The target is a transcriptional antiterminator from the Pseudomonas aeruginosa group.

Target sequence: MDGYRPIACDLHDYLEIACLYRYRLRLELDGDLCFEAEARTTLIQADQPGGDKAEYLEVEVDGATRLLRLDRLQSITALTEGALFRHVRLR

Starting nanobody, numbered sequentially along the chain: DVQLQESGGGLVQAGGSLRLSCAASGSTSNIISMGWWRQAPGKEREFVARILVIGRTKLADSVKGRFTISIDSAENTLALQMNRLKPEDTAVYYCFANKQTKYWGQGTQVTVSS

Modelled complex:
Amino acid sequence: MDGYRPIACDLHDYLEIACLYRYRLRLELDGDLCFEAEARTTLIQADQPGGDKAEYLEVEVDGATRLLRLDRLQSITALTEGALFRHVRLR
Amino acid sequence: DVQLQESGGGLVQAGGSLRLSCAASGSTSNIISMGWWRQAPGKEREFVARILVIGRTKLADSVKGRFTISIDSAENTLALQMNRLKPEDTAVYYCFANKQTKYWGQGTQVTVSS
Repeated sequence: MDGYRPIACDLHDYLEIACLYRYRLRLELDGDLCFEAEARTTLIQADQPGGDKAEYLEVEVDGATRLLRLDRLQSITALTEGALFRHVRLR
Repeated sequence: DVQLQESGGGLVQAGGSLRLSCAASGSTSNIISMGWWRQAPGKEREFVARILVIGRTKLADSVKGRFTISIDSAENTLALQMNRLKPEDTAVYYCFANKQTKYWGQGTQVTVSS
């Protein structure tokens, strides 16, 4: 039954910063999935008319674009030297 | 580790202007964003505006075209210019900073009379 569940408002700023500076991130997702990617942008799309909006992080992995649903990200860690933040839990 | 102090609140007639300031002190390096939220009597706290460390801004639809968020030449001082104030803008305005976690000021009262 549950649709998309937004992450806390202040956590969006970390993702926006990561995308603006194109940080290399270590991403931890549900199901013990972990990988590194370059942050590109965030997207908000409605799943259906009148339905919940879903938020995505667009990343680049080995030259390919991937979309990651924000409510399935457990954490991000900025790997880029000089980054403004380190490890941030999203869930 | 970050302390926030608001100032500039007060009583103003509808159509008037106020400028709020927020001074940040303590461990202020690596603040990624600062902003303002407000809470009117009997309502939940609501987003007003925020500015990222790189200067990119976001404002709530209810204040777009009337409010401007900025950082003074001293990068630790945040401002909110509020123009064309309406009675529904009456609230306690809280400064907010995001640095790995979130920090709040004590709030400053803005009252807009009819």

Every structure and every effect on binding described here comes from computation rather than experiment.

## Variant 1: positions 52 and 101

The swaps are L52→I/T101→I. In CDR2, L52 rests against target D13 and E16, while the backbone of CDR3 residue T101 hydrogen-bonds to target Y14.

The pair is predicted to be damaging, and the starting sequence remains the working design. The variant has no reliable modelled position on the target, so neither isoleucine can be singled out as the cause.

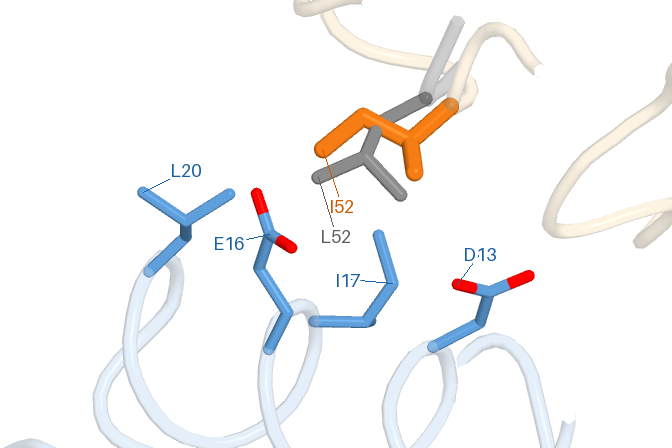
L52→I beside target D13, E16, I17 and L20, with the old side chain gray, the new one orange and target residues blue. The close-ups each come from a single predicted structure, whose polar contacts are dashed; the description keeps to bonds found in a majority of the models.

## Variant 2: positions 32 and 96

In I32→V/F96→N, CDR1 gives up an isoleucine that touches target D13, Y14, I17 and L84, and CDR3 a phenylalanine that lies against target D10.

The result is a predicted gain, and this becomes the working design. V32 keeps all its neighbours except L84, N96 makes no consistent contact, and T101 loses its backbone hydrogen bond. These losses do not explain the improvement, although the shorter valine may sit more comfortably against the target helix.

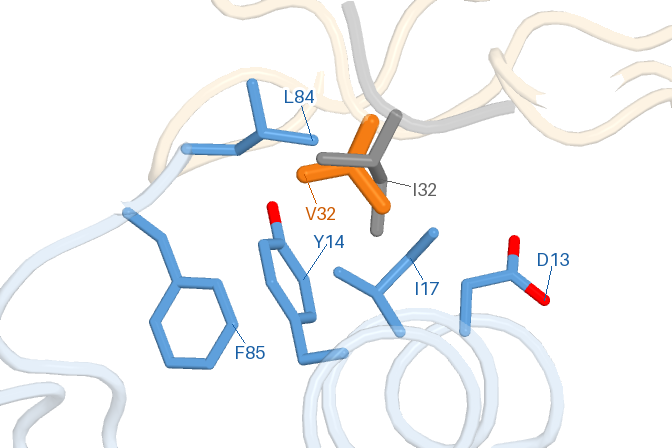
I32→V with target D13, Y14, I17, L84 and F85.

## Variant 3: positions 52, 56 and 100

Next comes L52→V/R56→K/Q100→N. L52 contacts target D13 and E16, and R56 forms a salt bridge with E16 while leaning on target L20. In CDR3, Q100 hydrogen-bonds to the backbone of target R86 and H87, and through its own backbone to Y14.

This variant is predicted to bind better, and all three swaps are kept. V52 touches only D13, K56 preserves the salt bridge, and N100 retains the Y14 and R86 bonds while adding contact with target F85. The binder's N98 loses hydrogen bonds to D10 and D13. Its R50 gives up a salt bridge to E16, but now meets target C9 and D10 and bonds to the C9 backbone. The smaller side chains may together allow a closer fit.

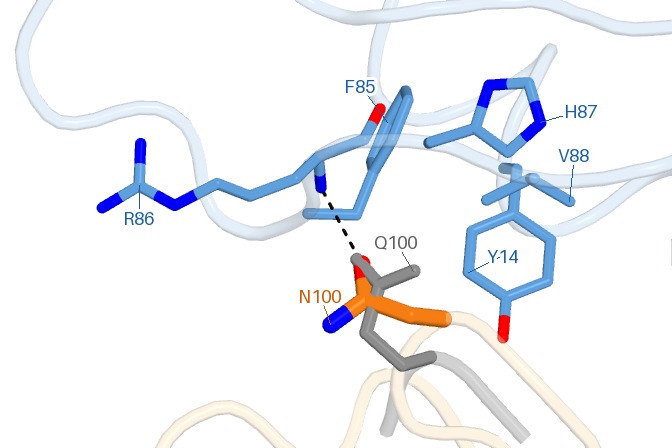
Q100→N with target Y14, F85, R86, H87 and V88.

## Variant 4: position 102

K102→R replaces a CDR3 lysine that forms a salt bridge with target D10.

A large predicted loss follows, and the working design keeps its lysine. No dependable complex emerges. Arginine preserves the charge, so its broader guanidinium group may be hard to accommodate among the present neighbours.

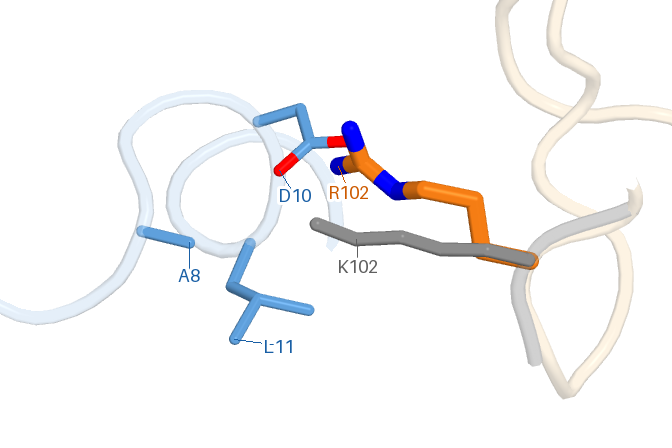
K102→R, overlaid on the earlier design's pose, with target A8, D10 and L11.

## Variant 5: positions 50, 96 and 100

R50→V/N96→F/N100→W alters CDR2 and CDR3. R50 forms a salt bridge with target D13, bonds to the C9 backbone and packs along C9, D10 and D13. N96 only grazes D10, and N100 engages target Y14, F85 and R86.

The combination is predicted to be severely damaging and is dropped. The model cannot place it with confidence. Valine can replace neither the charge nor the reach of R50, a plausible cause, though the bulky tryptophan could also interfere.

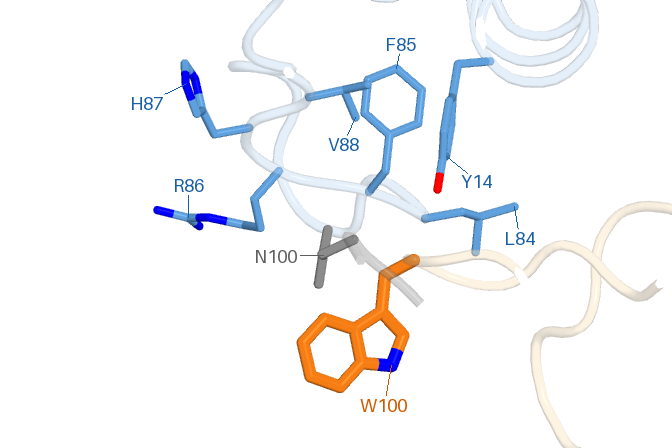
N100→W with target Y14 and residues L84 to V88.

## Variant 6: positions 30, 32 and 102

The swaps are N30→G/V32→I/K102→Y. CDR1 residue N30 brushes target L84, V32 sits against target D13, Y14 and I17, and K102 pairs with D10.

This variant is predicted to bind far worse, leaving the working design unchanged. Its placement on the target is uncertain. Tyrosine cannot form the D10 salt bridge, which may matter, but the two CDR1 swaps could share responsibility.

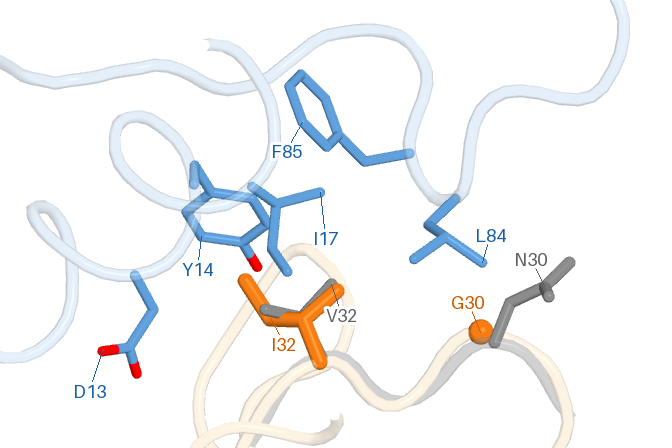
V32→I and N30→G with target D13, Y14, I17, L84 and F85.

## Variant 7: position 100

N100→E puts an acid in place of the asparagine that contacts target F85 and hydrogen-bonds to Y14 and the R86 backbone.

The swap is predicted to be tolerated, with essentially no change, and N100 stays. E100 keeps both hydrogen bonds and lies against target R86 and V88 instead of F85, while a few contacts shift elsewhere. Each bond involves a backbone on one side, which may explain why several polar side chains serve here.

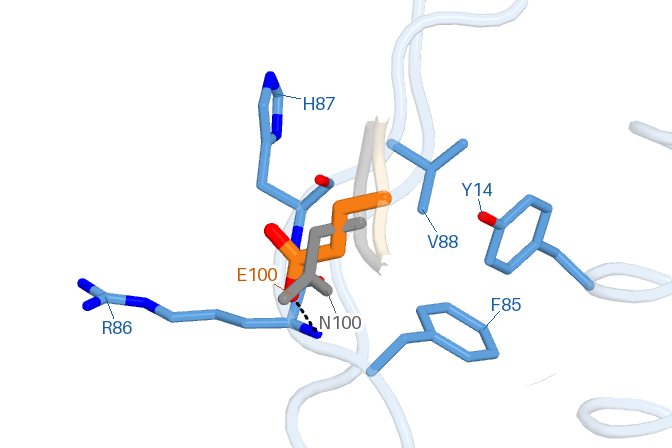
N100→E with target Y14, F85, R86, H87 and V88.

## Variant 8: positions 52, 96 and 101

V52→L/N96→F/T101→V restores two starting residues and changes a third. V52 rests on target D13, whereas N96 and T101 make only glancing contact with target D10 and Y14, respectively.

The outcome is a predicted loss, and none of the swaps is kept. L52 reaches target E16 again, F96 packs against D10, and V101 remains peripheral. R50 regains its E16 salt bridge, but both it and framework residue W37 lose hold of target C9. This reverses the R50 shift in variant 3, suggesting that leucine at 52 may steer the arginine away from C9.

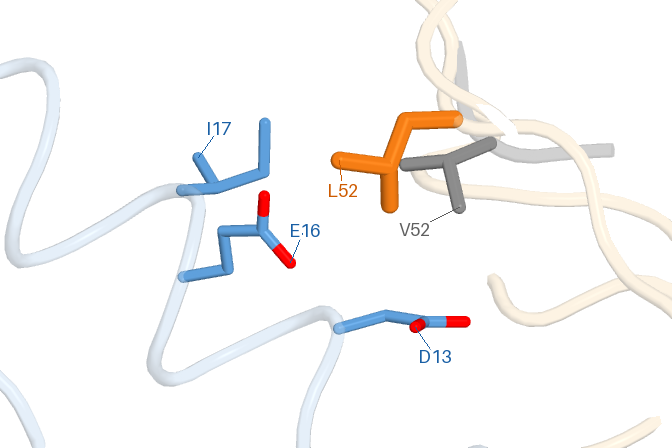
V52→L with target D13, E16 and I17.

## Variant 9: position 33

S33→T adds a methyl group to a CDR1 serine that sits against target D13 and hydrogen-bonds to it.

The predicted loss is large, so serine is retained. The variant finds no well-defined binding arrangement. Because threonine still has a hydroxyl, the likely problem is space: the methyl may crowd the site or turn the hydroxyl away from D13.

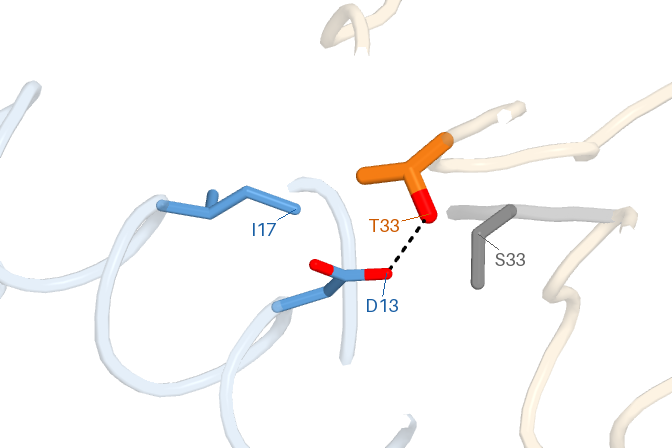
S33→T with target D13 and I17.

## Variant 10: positions 30, 50 and 52

In N30→F/R50→K/V52→N, the outgoing N30 lies at the edge of target L84, R50 engages target C9, D10 and D13, and V52 contacts D13.

Together the swaps are predicted to be strongly damaging, and they are discarded. No trustworthy complex is available to inspect. Lysine may be unable to reproduce the several simultaneous bonds of arginine, but its effect cannot be separated from the other two.

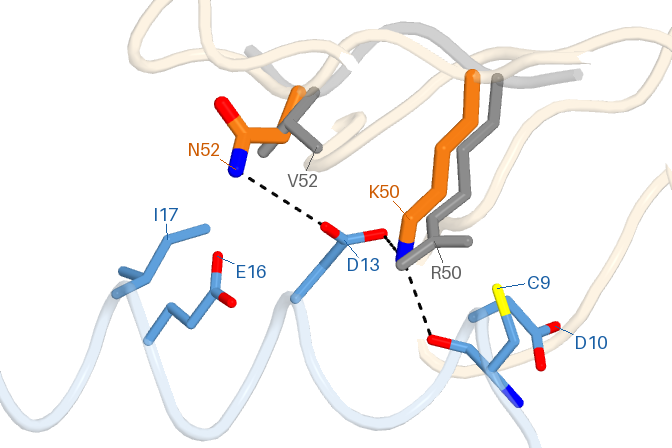
R50→K and V52→N with target C9, D10, D13, E16 and I17.

## Variant 11: position 50

R50→Q changes only the arginine that pairs with target D13, packs along C9 and D10 and bonds to the C9 backbone.

The variant is predicted to bind much worse, and R50 stays. Again the model settles on no clear complex. Glutamine can donate hydrogen bonds but is shorter and neutral, so this acidic patch probably needs the charge and reach of arginine. That reading also fits variants 5 and 10.

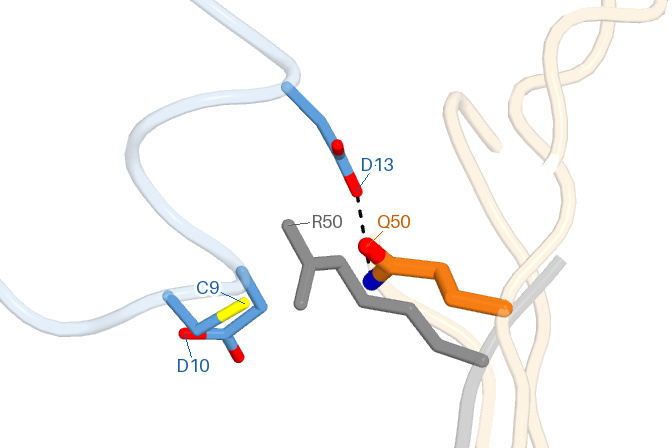
R50→Q with target C9, D10 and D13.

## Variant 12: position 33

S33→Y substitutes an aromatic ring for the small side chain that hydrogen-bonds to target D13.

Tyrosine brings a steep predicted loss and is not adopted. Its binding geometry is unresolved. Taken with the threonine result, this suggests that a hydroxyl is useful here only on a very small side chain.

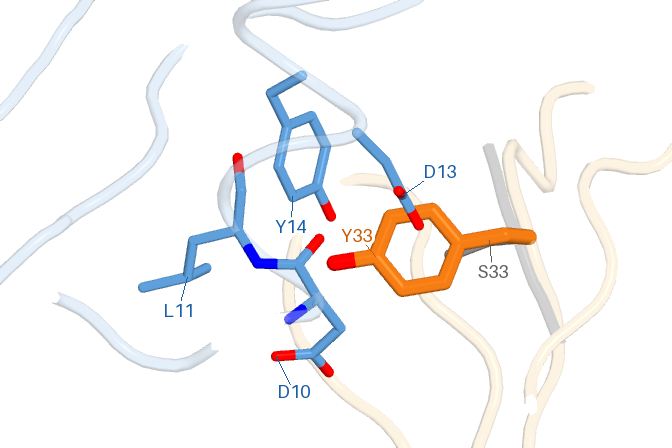
S33→Y, overlaid on the earlier design's pose, with target D10, L11, D13 and Y14.

## Variant 13: position 98

N98→T replaces a CDR3 asparagine that hydrogen-bonds to target D10 and lies against target Y14.

The swap is predicted to be highly damaging, so the working design keeps N98. The variant cannot be positioned reliably. Threonine is shorter and branches near the backbone, and it probably cannot reach D10 as the amide does.

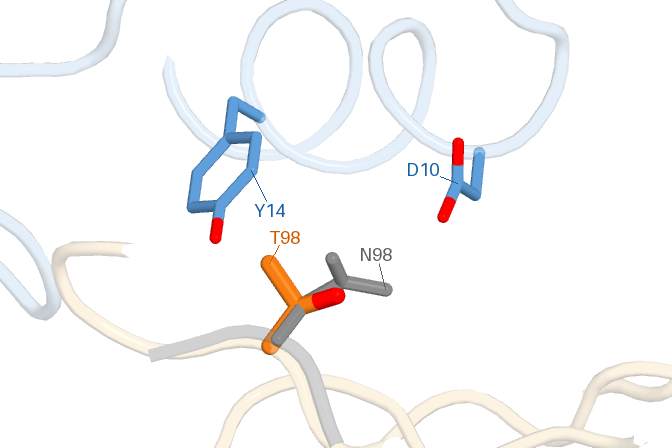
N98→T, overlaid on the earlier design's pose, with target D10 and Y14.

## Variant 14: position 101

T101→E introduces a negative charge at a CDR3 position that scarcely meets target Y14.

This swap is predicted to be advantageous and joins the working design. E101 is just as marginal to the interface, so direct contacts do not explain the gain. An effect on the shape of the loop is one possibility.

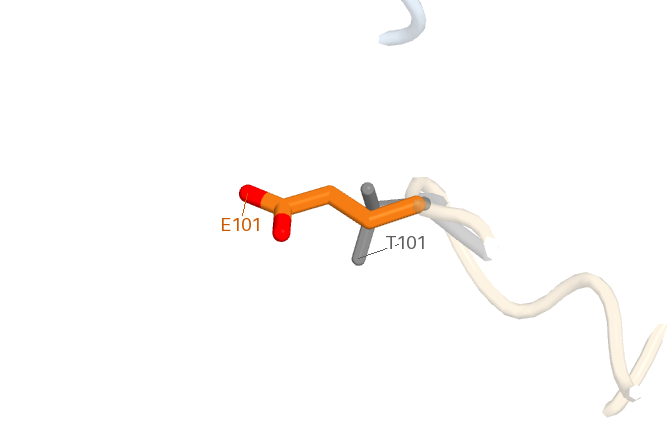
T101→E, with no target residue close enough to be drawn.

## Variant 15: positions 54, 58 and 98

I54→G/K58→R/N98→D changes three contact residues. In CDR2, I54 packs against target E16 and L20, and K58 forms salt bridges with D13 and E16. N98 hydrogen-bonds to target D10 and touches Y14.

A large predicted loss results, and the working design stands. The modelled complex is too uncertain to show new contacts. Glycine removes a hydrophobic side chain, and aspartate would put a negative charge beside D10. Either could be costly, and a contribution from R58 cannot be excluded.

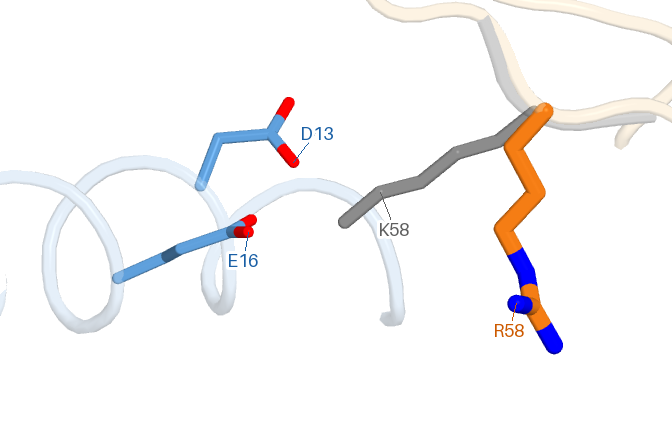
K58→R, overlaid on the earlier design's pose, with target D13 and E16.

## Variant 16: positions 29, 96 and 102

The swaps are S29→F/N96→F/K102→R. CDR1 residue S29 has no lasting contact with the target, N96 grazes target D10, and K102 forms a salt bridge with it.

The variant is predicted to bind better and becomes the working design. F29 also makes no consistent contact, F96 packs against D10, and R102 keeps the salt bridge, while W37 loses its contacts with C9 and D10. K102→R alone gave a large predicted loss in variant 4, so its effect appears to depend on context. F96 or the previously added E101 may help seat the arginine, but no single swap can be credited.

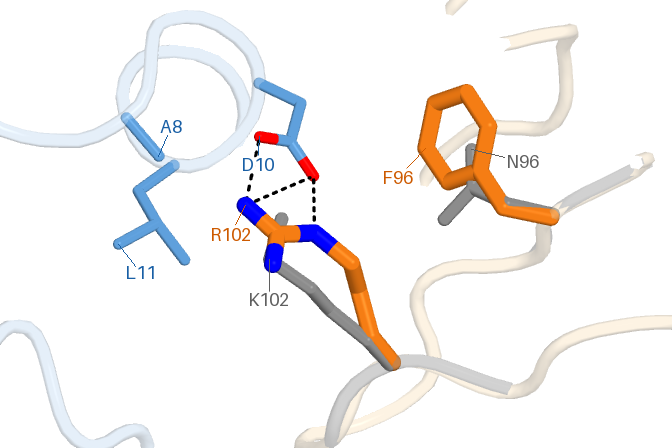
K102→R and N96→F with target A8, D10 and L11.

## What the target wants

Variant 16 is the best design overall, with a confidently modelled interface and a large predicted gain over the start. It carries S29→F/I32→V/L52→V/R56→K/Q100→N/T101→E/K102→R, and position 96 is once again phenylalanine.

Final sequence: DVQLQESGGGLVQAGGSLRLSCAASGSTFNIVSMGWWRQAPGKEREFVARIVVIGKTKLADSVKGRFTISIDSAENTLALQMNRLKPEDTAVYYCFANKNERYWGQGTQVTVSS

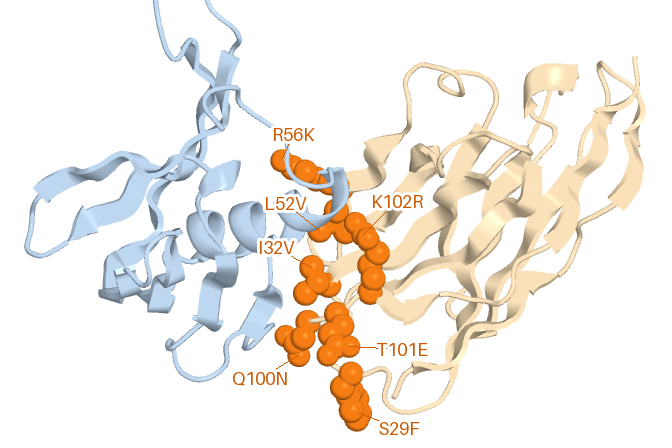
The final complex, with the target pale blue, the binder pale orange and side chains that differ from the start shown as orange spheres.

The predictions favor a binder that meets the target's acidic helix, D10, D13 and E16, with positive charges and short hydrogen-bond donors. D13 is served by binder R50 and S33, D10 by N98 and a basic residue at 102, and E16 by K56 and K58. Single swaps give the clearest support for keeping arginine at 50, serine at 33 and asparagine at 98.

Compact hydrophobic residues complete the fit: V32 against target Y14 and I17, V52 against D13, and I54 against E16 and L20, with framework F47 on C9. The preference for the valines is less certain, because both arrive alongside other swaps. In CDR3, the backbone at 99 and 100 holds target Y14, position 100 accepts asparagine or glutamate beside the R86 loop, and glutamate is favored over threonine at 101.

The predictions argue against enlarging S33, neutralizing R50 or shortening N98. They also caution against assuming that lysine and arginine are interchangeable at 102, where the preferred residue seems to depend on the rest of the binder.